# Design review: an antibody Fv against a HicA family toxin

The target was a HicA family toxin of a type II toxin-antitoxin system from Actinomycetes.

Target sequence: MVSEQSSRKVAKLLREAGWVPAADFVGSHRKWVSPQGRMMSIPEGHRMISPGVVRKIVKAIEENADDDI

Starting Fv, with heavy and light chains each numbered sequentially: VH: QVQLQQSGPGLVKPSQTLSLTCGISGDSVTSTTSLWNWLRQSPSRGLEWLGRTYYDSKWQNDYAVSMKSRITINPDTSRNQFSLQLNSVTPEDTAVYYCARISTKITKSNTKDYVVWGRGTLVTVSS VL: QSVLTQPPSASGTPGQRVTISCSGSSSNNLNDVFNWYQQVPGKPPKLLIYYNNKRISGVSDRFSGSKSGTSASLAISGLQSEDEADYYCEAILVNTAEGVFGGGTKLTVL

In silico complex, binder last:
Amino acid sequence: MVSEQSSRKVAKLLREAGWVPAADFVGSHRKWVSPQGRMMSIPEGHRMISPGVVRKIVKAIEENADDDI
Amino acid sequence: QVQLQQSGPGLVKPSQTLSLTCGISGDSVTSTTSLWNWLRQSPSRGLEWLGRTYYDSKWQNDYAVSMKSRITINPDTSRNQFSLQLNSVTPEDTAVYYCARISTKITKSNTKDYVVWGRGTLVTVSS
Amino acid sequence: QSVLTQPPSASGTPGQRVTISCSGSSSNNLNDVFNWYQQVPGKPPKLLIYYNNKRISGVSDRFSGSKSGTSASLAISGLQSEDEADYYCEAILVNTAEGVFGGGTKLTVL
């Protein structure tokens, strides 16, 4: 079960998984790149991130991991 | 085990379009944990990444900025392959072209399949 | 080449330890992950080291990788004649997701 999360907590999850953010925002979104080059745009400018978006981010982290299987 | 089979002509005339295909076995081009890349290598420019295609909710493409105006990379799900088209070639585009698959998910028992390269195709651009 | 800089050549004698540098720039916003490839003439590049310091299965423990800031290093200990090859580092430009390679280092075993 995935709940709403703060943008700060989501950014922490991405950094801990090895994703790196772009330098600049485009509107309320900032791009993050996985260690292998997959890109995802994250609505970091929002204080809270919706459960649907959190679910997509968690799934992307799991699909871009090196030692989880 | 993932393997890549490259095909396409080895000689292309200046101003024409270079067209290469990379067949995939042991994986699906629609895999959400695979990135499908084209690269090239020449004595003058070394090893260059050209671009990639991959499926993430929809088909995504990333291209090297220097190539963006001339390059297209497309999946072909029915044939389980992906292609490179490079328009308006010049002799400076002469290189060995490689396709490569990068897994976004690595297992401890099978790191050999993390990055898989095709054998390469020499493409000469000459009159 | 300016994003990742490698020395164009390196050399050593059998049994020695050789290091190959890969210098990035903080102005390029590179990701925190460097990979290293070996290429023998006539063959495609072969991945040796990924995620800065992890070896691909089957790669000798004579090969090791490290990262410091925006720079990376590949070390080859106990140098052998079959180590004679070209070596490339790779990283990703975050803003565009472009893969970038160093210019390559030709290692000669004397």
């Amino acid at each position: 079960m995935v709940s709403e999360q703060s943008s700060r907590k989501v950014a922490k999850l991405l950094r801990e998984a090895g994703w790196v953010p772009a330098a600049d925002f485009v509107g309320s979104h900032r791009k993050w790149v996985s260690p292998q080059g997959r890109m995802m745009s994250i609505p970091e400018g929002h204080r809270m991130i919706s459960p649907g978006v959190v679910r997509k981010i968690v799934k992307a982290i799991e699909e871009n991991a090196d030692d989880d299987i | 085990q993932v393997q890549l089979q490259q095909s396409g002509p080895g000689l292309v005339k200046p101003s024409q379009t270079l067209s290469l295909t990379c067949g995939i076995s042991g994986d699906s081009v629609t895999s959400t944990t695979s990135l499908w890349n084209w690269l090239r290598q020449s004595p003058s420019r070394g090893l260059e990444w050209l671009g990639r295609t991959y499926y993430d909710s929809k088909w995504q493409n990333d291209y090297a900025v220097s190539m963006k105006s001339r390059i297209t990379i497309n999946p072909d799900t029915s044939r389980n392959q992906f292609s490179l088209q490079l328009n308006s070639v010049t002799p400076e585009d002469t290189a060995v072209y490689y396709c490569a698959r990068i897994s976004t998910k690595i297992t401890k028992s099978n790191t050999k399949d993390y990055v898989v390269w095709g054998r390469g195709t020499l493409v000469t651009v000459s009159s | 080449q300016s994003v990742l800089t490698q020395p164009p050549s390196a050399s050593g004698t059998p049994g020695q330890r050789v290091t190959i540098s890969c210098s990035g720039s903080s102005s390029n916003n590179l990701n925190d992950v460097f990979n290293w490839y070996q290429q023998v003439p006539g063959k495609p590049p072969k991945l040796l080291i990924y995620y800065n310091n992890k070896r691909i299965s089957g790669v000798s423990d004579r090969f090791s990788g490290s990262k410091s800031g925006t720079s990376a290093s590949l070390a080859i200990s106990g140098l052998q004649s079959e180590d004679e090859a070209d070596y490339y580092c790779e990283a990703i430009l975050v803003n565009t997701a472009e893969g970038v390679f160093g210019g390559g280092t030709k290692l000669t075993v004397l």

Binding was never measured, and all structures and outcomes described here are computed predictions.

Step 1. Asparagine in place of heavy Thr111 (CDR-H3) and histidine in place of light Gly99 (CDR-L3) gave higher predicted affinity. Heavy position 111 had no stable contact before or after, and the histidine only grazed target Gln36 and Gly37. Light Val33 also lost its contact with target Pro35, so the contacts did not explain the gain. Both changes entered the working design.

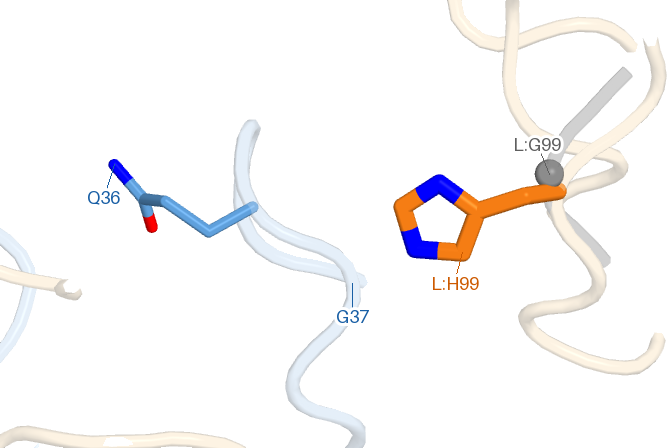
Histidine in place of light Gly99, with target Gln36 and Gly37; close-ups show old side chains in gray, new ones in orange and target residues in blue. Dashes in these pictures mark polar contacts in a single prediction; the discussion ignores those that don't recur across predictions.

Step 2. With leucine in place of light Val33 (CDR-L1) and glutamate in place of light Leu93 (CDR-L3), predicted binding was stronger. The longer leucine reached target Pro35, while neither residue at light position 93 engaged the target. Covering the nonpolar proline ring may have outweighed losses elsewhere, including the salt bridge from light Lys54 to target Asp66, though neither change was tested alone. Both were kept.

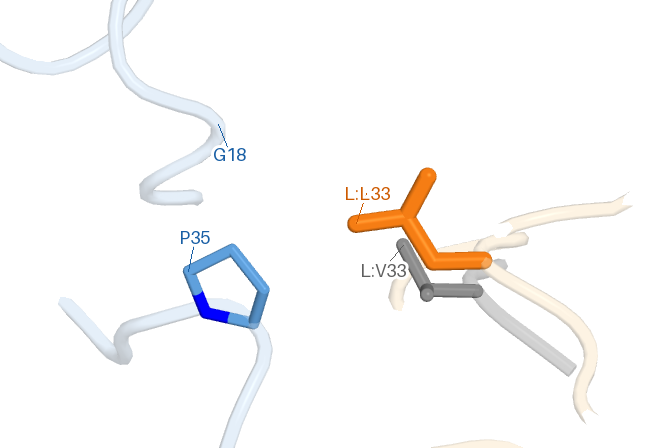
Leucine in place of light Val33, with target Gly18 and Pro35.

Step 3. Phenylalanine in place of heavy Tyr54 (CDR-H2) and lysine in place of light Ile92 (CDR-L3) made predicted affinity much lower. The phenylalanine still lay against target Arg38 but lacked the hydroxyl that had bonded to the target Met39 backbone. The lysine kept isoleucine's contact with target Gln36, reached Gly37 and hydrogen-bonded to the Pro35 backbone. Heavy Leu35 and Ile102 both lost contact with target Gln36, suggesting a disturbed fit around that loop. Neither change was kept.

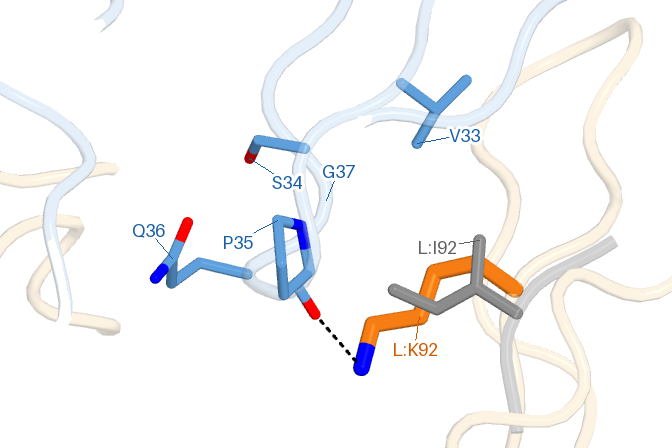
Lysine in place of light Ile92, with target Val33 through Gly37.

Step 4. A variant with phenylalanine in place of both heavy Leu35 (CDR-H1) and heavy Arg52 (CDR-H2) greatly underperformed the working design in silico. The leucine had rested against target Gln36, and the arginine had hydrogen-bonded to the target Gly37 backbone. The variant could not be placed reliably on the target, so crowding by the rings and loss of that bond remained only possible causes. It was dropped.

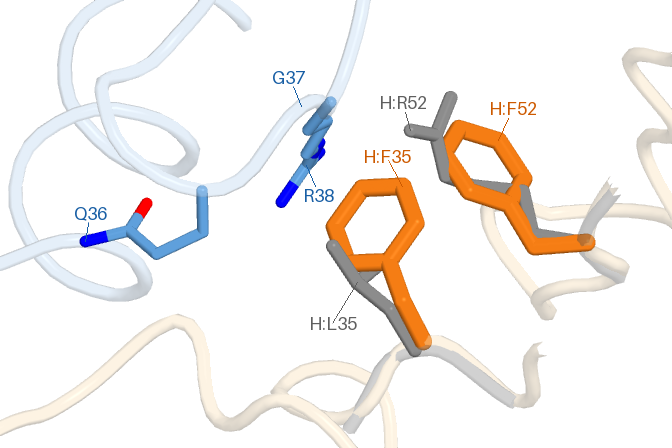
Phenylalanine in place of heavy Leu35 and heavy Arg52, overlaid on the earlier design's pose, with target Gln36, Gly37 and Arg38.

Step 5. Histidine in place of heavy Lys108 (CDR-H3), together with aspartate in place of light Ala97 (CDR-L3), left predicted binding far weaker. The lysine had contacted target Asp68, and the alanine had sat against target Val33 and Met39. A carboxylate would plausibly suit that nonpolar patch poorly, but no dependable model of the complex emerged to show it. The working design stood.

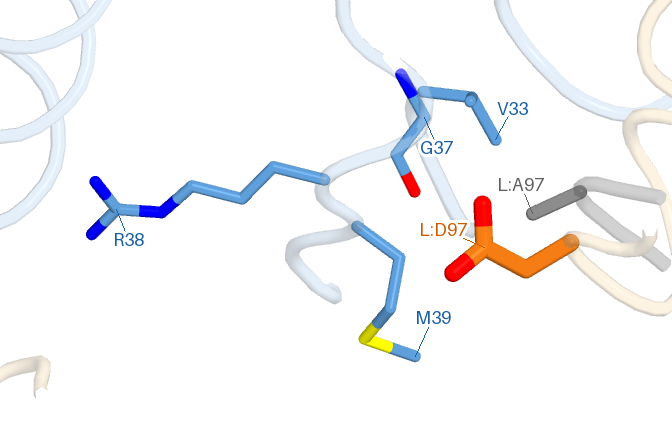
Aspartate in place of light Ala97, with target Val33, Gly37, Arg38 and Met39.

Step 6. With threonine in place of heavy Ile102 (CDR-H3) and glutamate in place of light Ile92, predicted affinity was sharply lower. Both isoleucines had touched target Gln36, and the variant's binding mode was unresolved. Together with step 3, this suggested that light position 92 tolerated neither charge, although each had come with another change. Both changes were discarded.

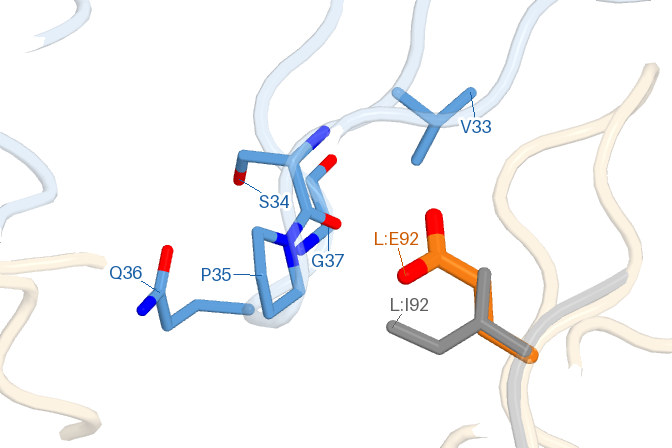
Glutamate in place of light Ile92, overlaid on the earlier design's pose, with target Val33 through Gly37.

Step 7. Valine in place of heavy Thr32 (CDR-H1) and phenylalanine in place of light Tyr50 (framework) outperformed the working design in silico. The valine traded a hydrogen bond to target Glu63 for packing against it, and the light ring's faint contact moved from target Asp66 and Asp68 to Ile69. Heavy Leu35 reached target Gly37, heavy Lys105 bonded to the target Glu62 backbone, and the heavy Ile106 backbone switched its bond from target Ala65 to Asp66. The benefit may have come from this wider adjustment. Both changes were carried forward.

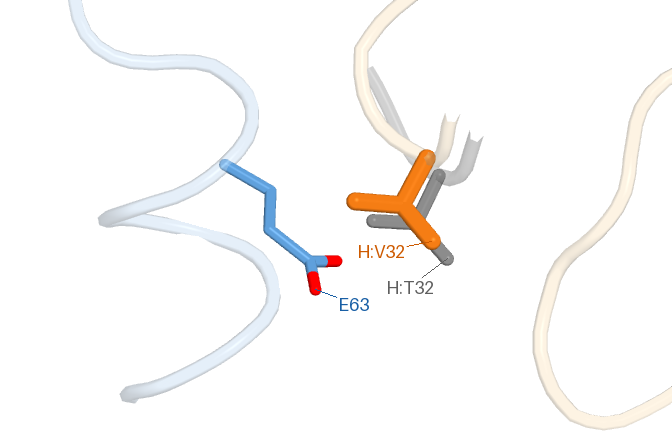
Valine in place of heavy Thr32, with target Glu63.

Step 8. Arginine in place of heavy Lys105 and phenylalanine in place of heavy Tyr114, both in CDR-H3, gave weaker predicted binding. Each preserved its predecessor's contact, with the target Glu62 backbone and target Gln36 respectively. However, the heavy Thr104 backbone lost its hydrogen bond to target Gln36, so even these conservative changes may have shifted the loop. They were not kept.

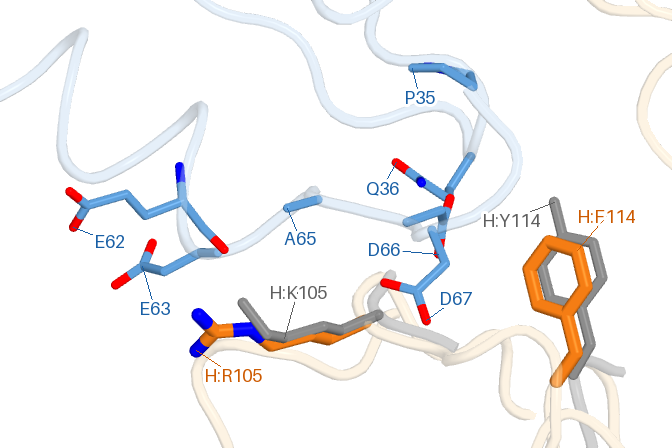
Arginine in place of heavy Lys105 and phenylalanine in place of heavy Tyr114, with target residues including Gln36 and Glu62.

Step 9. Tyrosine in place of heavy Thr104 (CDR-H3) and arginine in place of heavy Lys108 resulted in much lower predicted affinity. The threonine had hydrogen-bonded to target Gln36 through its backbone and to the target Glu63 backbone through its hydroxyl. Tyrosine spread across target Gln36, Arg38, Glu63 and Asn64 but made neither bond. The arginine engaged target Asp68, which the lysine by then only brushed. Broader contact apparently did not make up for the lost bonds, and the pair was dropped.

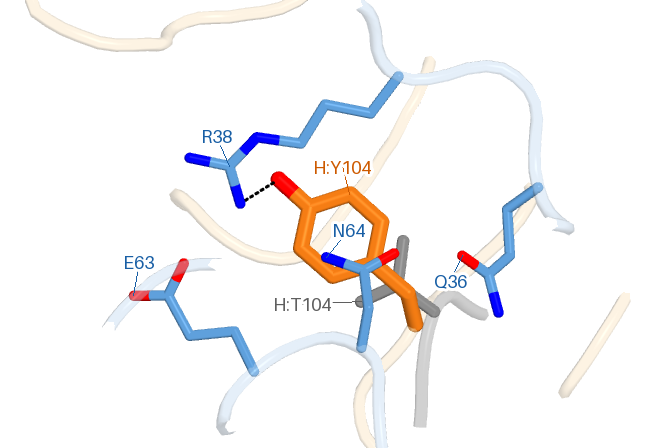
Tyrosine in place of heavy Thr104, with target Gln36, Arg38, Glu63 and Asn64.

Step 10. Carrying arginine in place of heavy Lys105 and serine in place of heavy Lys108, the next variant underperformed in silico. The arginine held the bond to the target Glu62 backbone, and the serine turned a glancing contact into hydrogen bonding with target Asp67. Yet backbone bonds from heavy Thr104 to target Gln36 and from heavy Ile106 to target Asp66 disappeared. The Thr104 loss echoed step 8, casting suspicion on the shared arginine without isolating it. The working design was unchanged.

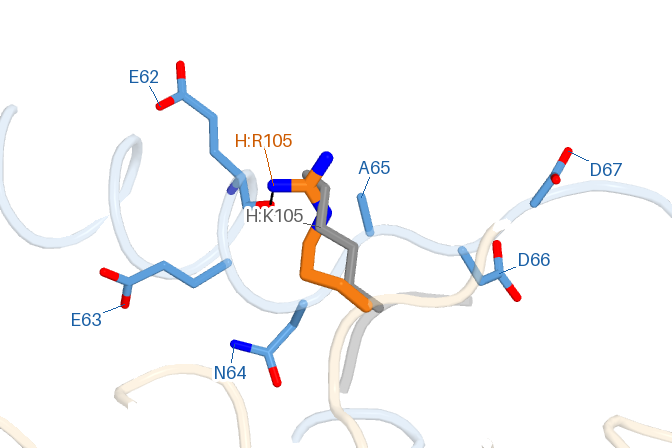
Arginine in place of heavy Lys105, with target Glu62 through Asp67.

Step 11. With valine in place of heavy Thr104 and serine in place of light Asn31 (CDR-L1), predicted binding was much weaker. Valine, similar to threonine in shape but without the hydroxyl, retained only the contact with target Asn64. Light position 31 stayed marginally in touch with target Val20. Alongside step 9, this pointed to threonine's hydrogen bonding as the likelier loss. Neither change was adopted.

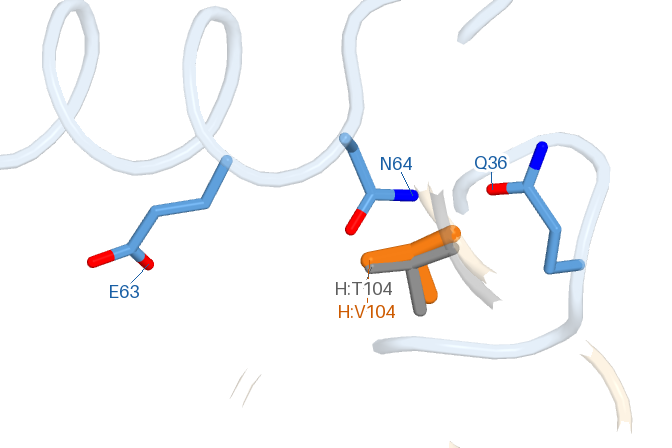
Valine in place of heavy Thr104, with target Gln36, Glu63 and Asn64.

Step 12. Tyrosine in place of heavy Leu35 and tryptophan in place of light Lys54 (CDR-L2) underperformed by a wide margin in silico. The tyrosine stayed on target Gln36, exchanged Gly37 for Arg38 and bonded to Asn64, while the tryptophan lost lysine's contact with target Ile69. Heavy Val32, Tyr54 and Asp56 also gave up contacts. As in step 4, an aromatic ring at heavy position 35 may have been too bulky. The variant was set aside.

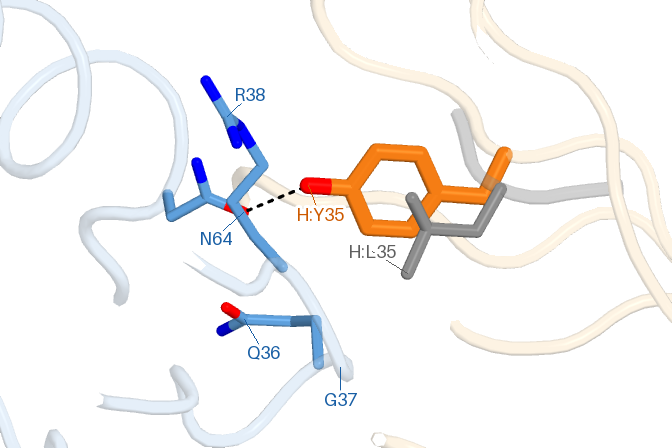
Tyrosine in place of heavy Leu35, with target Gln36, Gly37, Arg38 and Asn64.

Step 13. Phenylalanine in place of heavy Tyr54, now with the original tyrosine in place of light Phe50, gave far lower predicted affinity. The heavy ring again stayed against target Arg38 without bonding to Met39. The light ring returned to skimming target Asp66 and Asp68, and the contacts gained by heavy Leu35, Lys105 and Ile106 in step 7 vanished. Either change could have been responsible, and neither was kept.

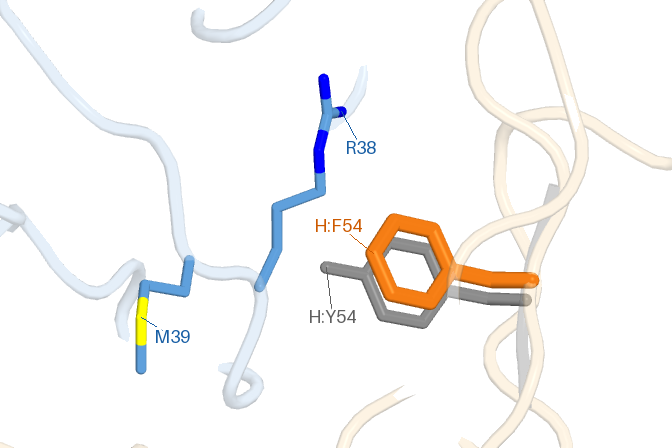
Phenylalanine in place of heavy Tyr54, with target Arg38 and Met39.

Step 14. Serine in place of heavy Tyr54, on its own, made predicted binding stronger. It scarcely reached target Arg38 and made no bond to Met39, so loss of that bond alone was unlikely to explain steps 3 and 13. Heavy Val32 and Leu35 now engaged target Arg38, and heavy Asp56 moved its salt bridge from target Arg38 to Lys59. Removing the ring probably allowed a rearrangement that phenylalanine did not. The serine joined the working design.

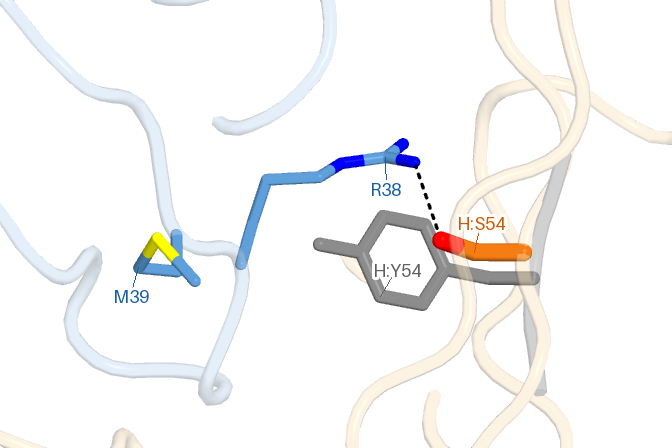
Serine in place of heavy Tyr54, with target Arg38 and Met39.

Step 15. Arginine in place of light Asn95 (CDR-L3) left predicted affinity essentially unchanged. A hydrogen bond to the target Ala23 backbone gave way to slight contacts with target Ala22, Asp24, Lys31 and Met39, suggesting a tolerant edge of the interface. The asparagine stayed.

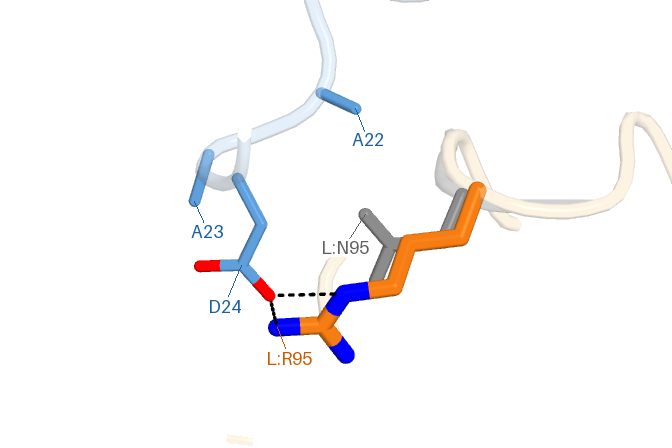
Arginine in place of light Asn95, with target Ala22, Ala23 and Asp24.

The best design was that of step 14, with far higher predicted affinity than the start and a confidently modelled interface. It carried heavy Val32, Ser54 and Asn111, and light Leu33, Phe50, Glu93 and His99.

Final sequence: VH: QVQLQQSGPGLVKPSQTLSLTCGISGDSVTSVTSLWNWLRQSPSRGLEWLGRTSYDSKWQNDYAVSMKSRITINPDTSRNQFSLQLNSVTPEDTAVYYCARISTKITKSNNKDYVVWGRGTLVTVSS VL: QSVLTQPPSASGTPGQRVTISCSGSSSNNLNDLFNWYQQVPGKPPKLLIFYNNKRISGVSDRFSGSKSGTSASLAISGLQSEDEADYYCEAIEVNTAEHVFGGGTKLTVL

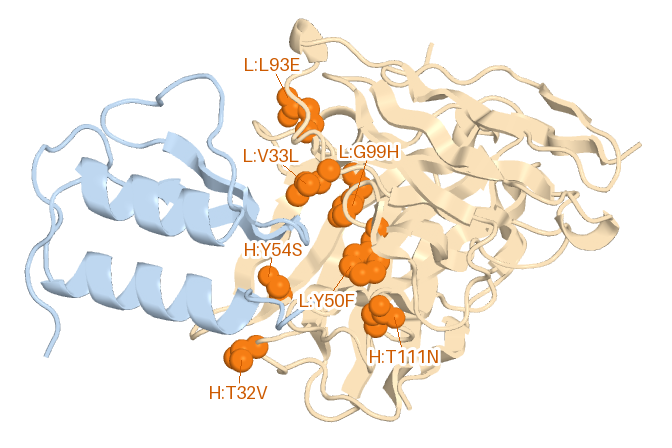
The final complex, with the target in pale blue, the binder in pale orange and side chains that differ from the start as orange spheres.

The predictions favored a binder that surrounded the target's Pro35 to Gly37 stretch with largely nonpolar side chains: heavy Leu35 and Tyr114, and light Leu33 and Tyr51. Heavy Arg52 bonded to the backbone there, and the small light Ala97 covered target Val33 and Met39. Along target Glu62 to Ile69, they favored heavy Thr104, Lys105 and Ile106, held largely by hydrogen bonds involving backbone atoms, with the small, hydroxyl-bearing threonine linking both stretches. Near target Arg38 they favored serine over a ring at heavy position 54, the only gain traced to a single change.

On the less certain evidence of paired changes, the predictions argued against aromatic bulk at heavy position 35, charge at light position 92, aspartate at light position 97, arginine at heavy position 105, and tyrosine or valine at heavy position 104. Overall, they favored preserving the fit around target Gln36 over adding new contacts at its expense.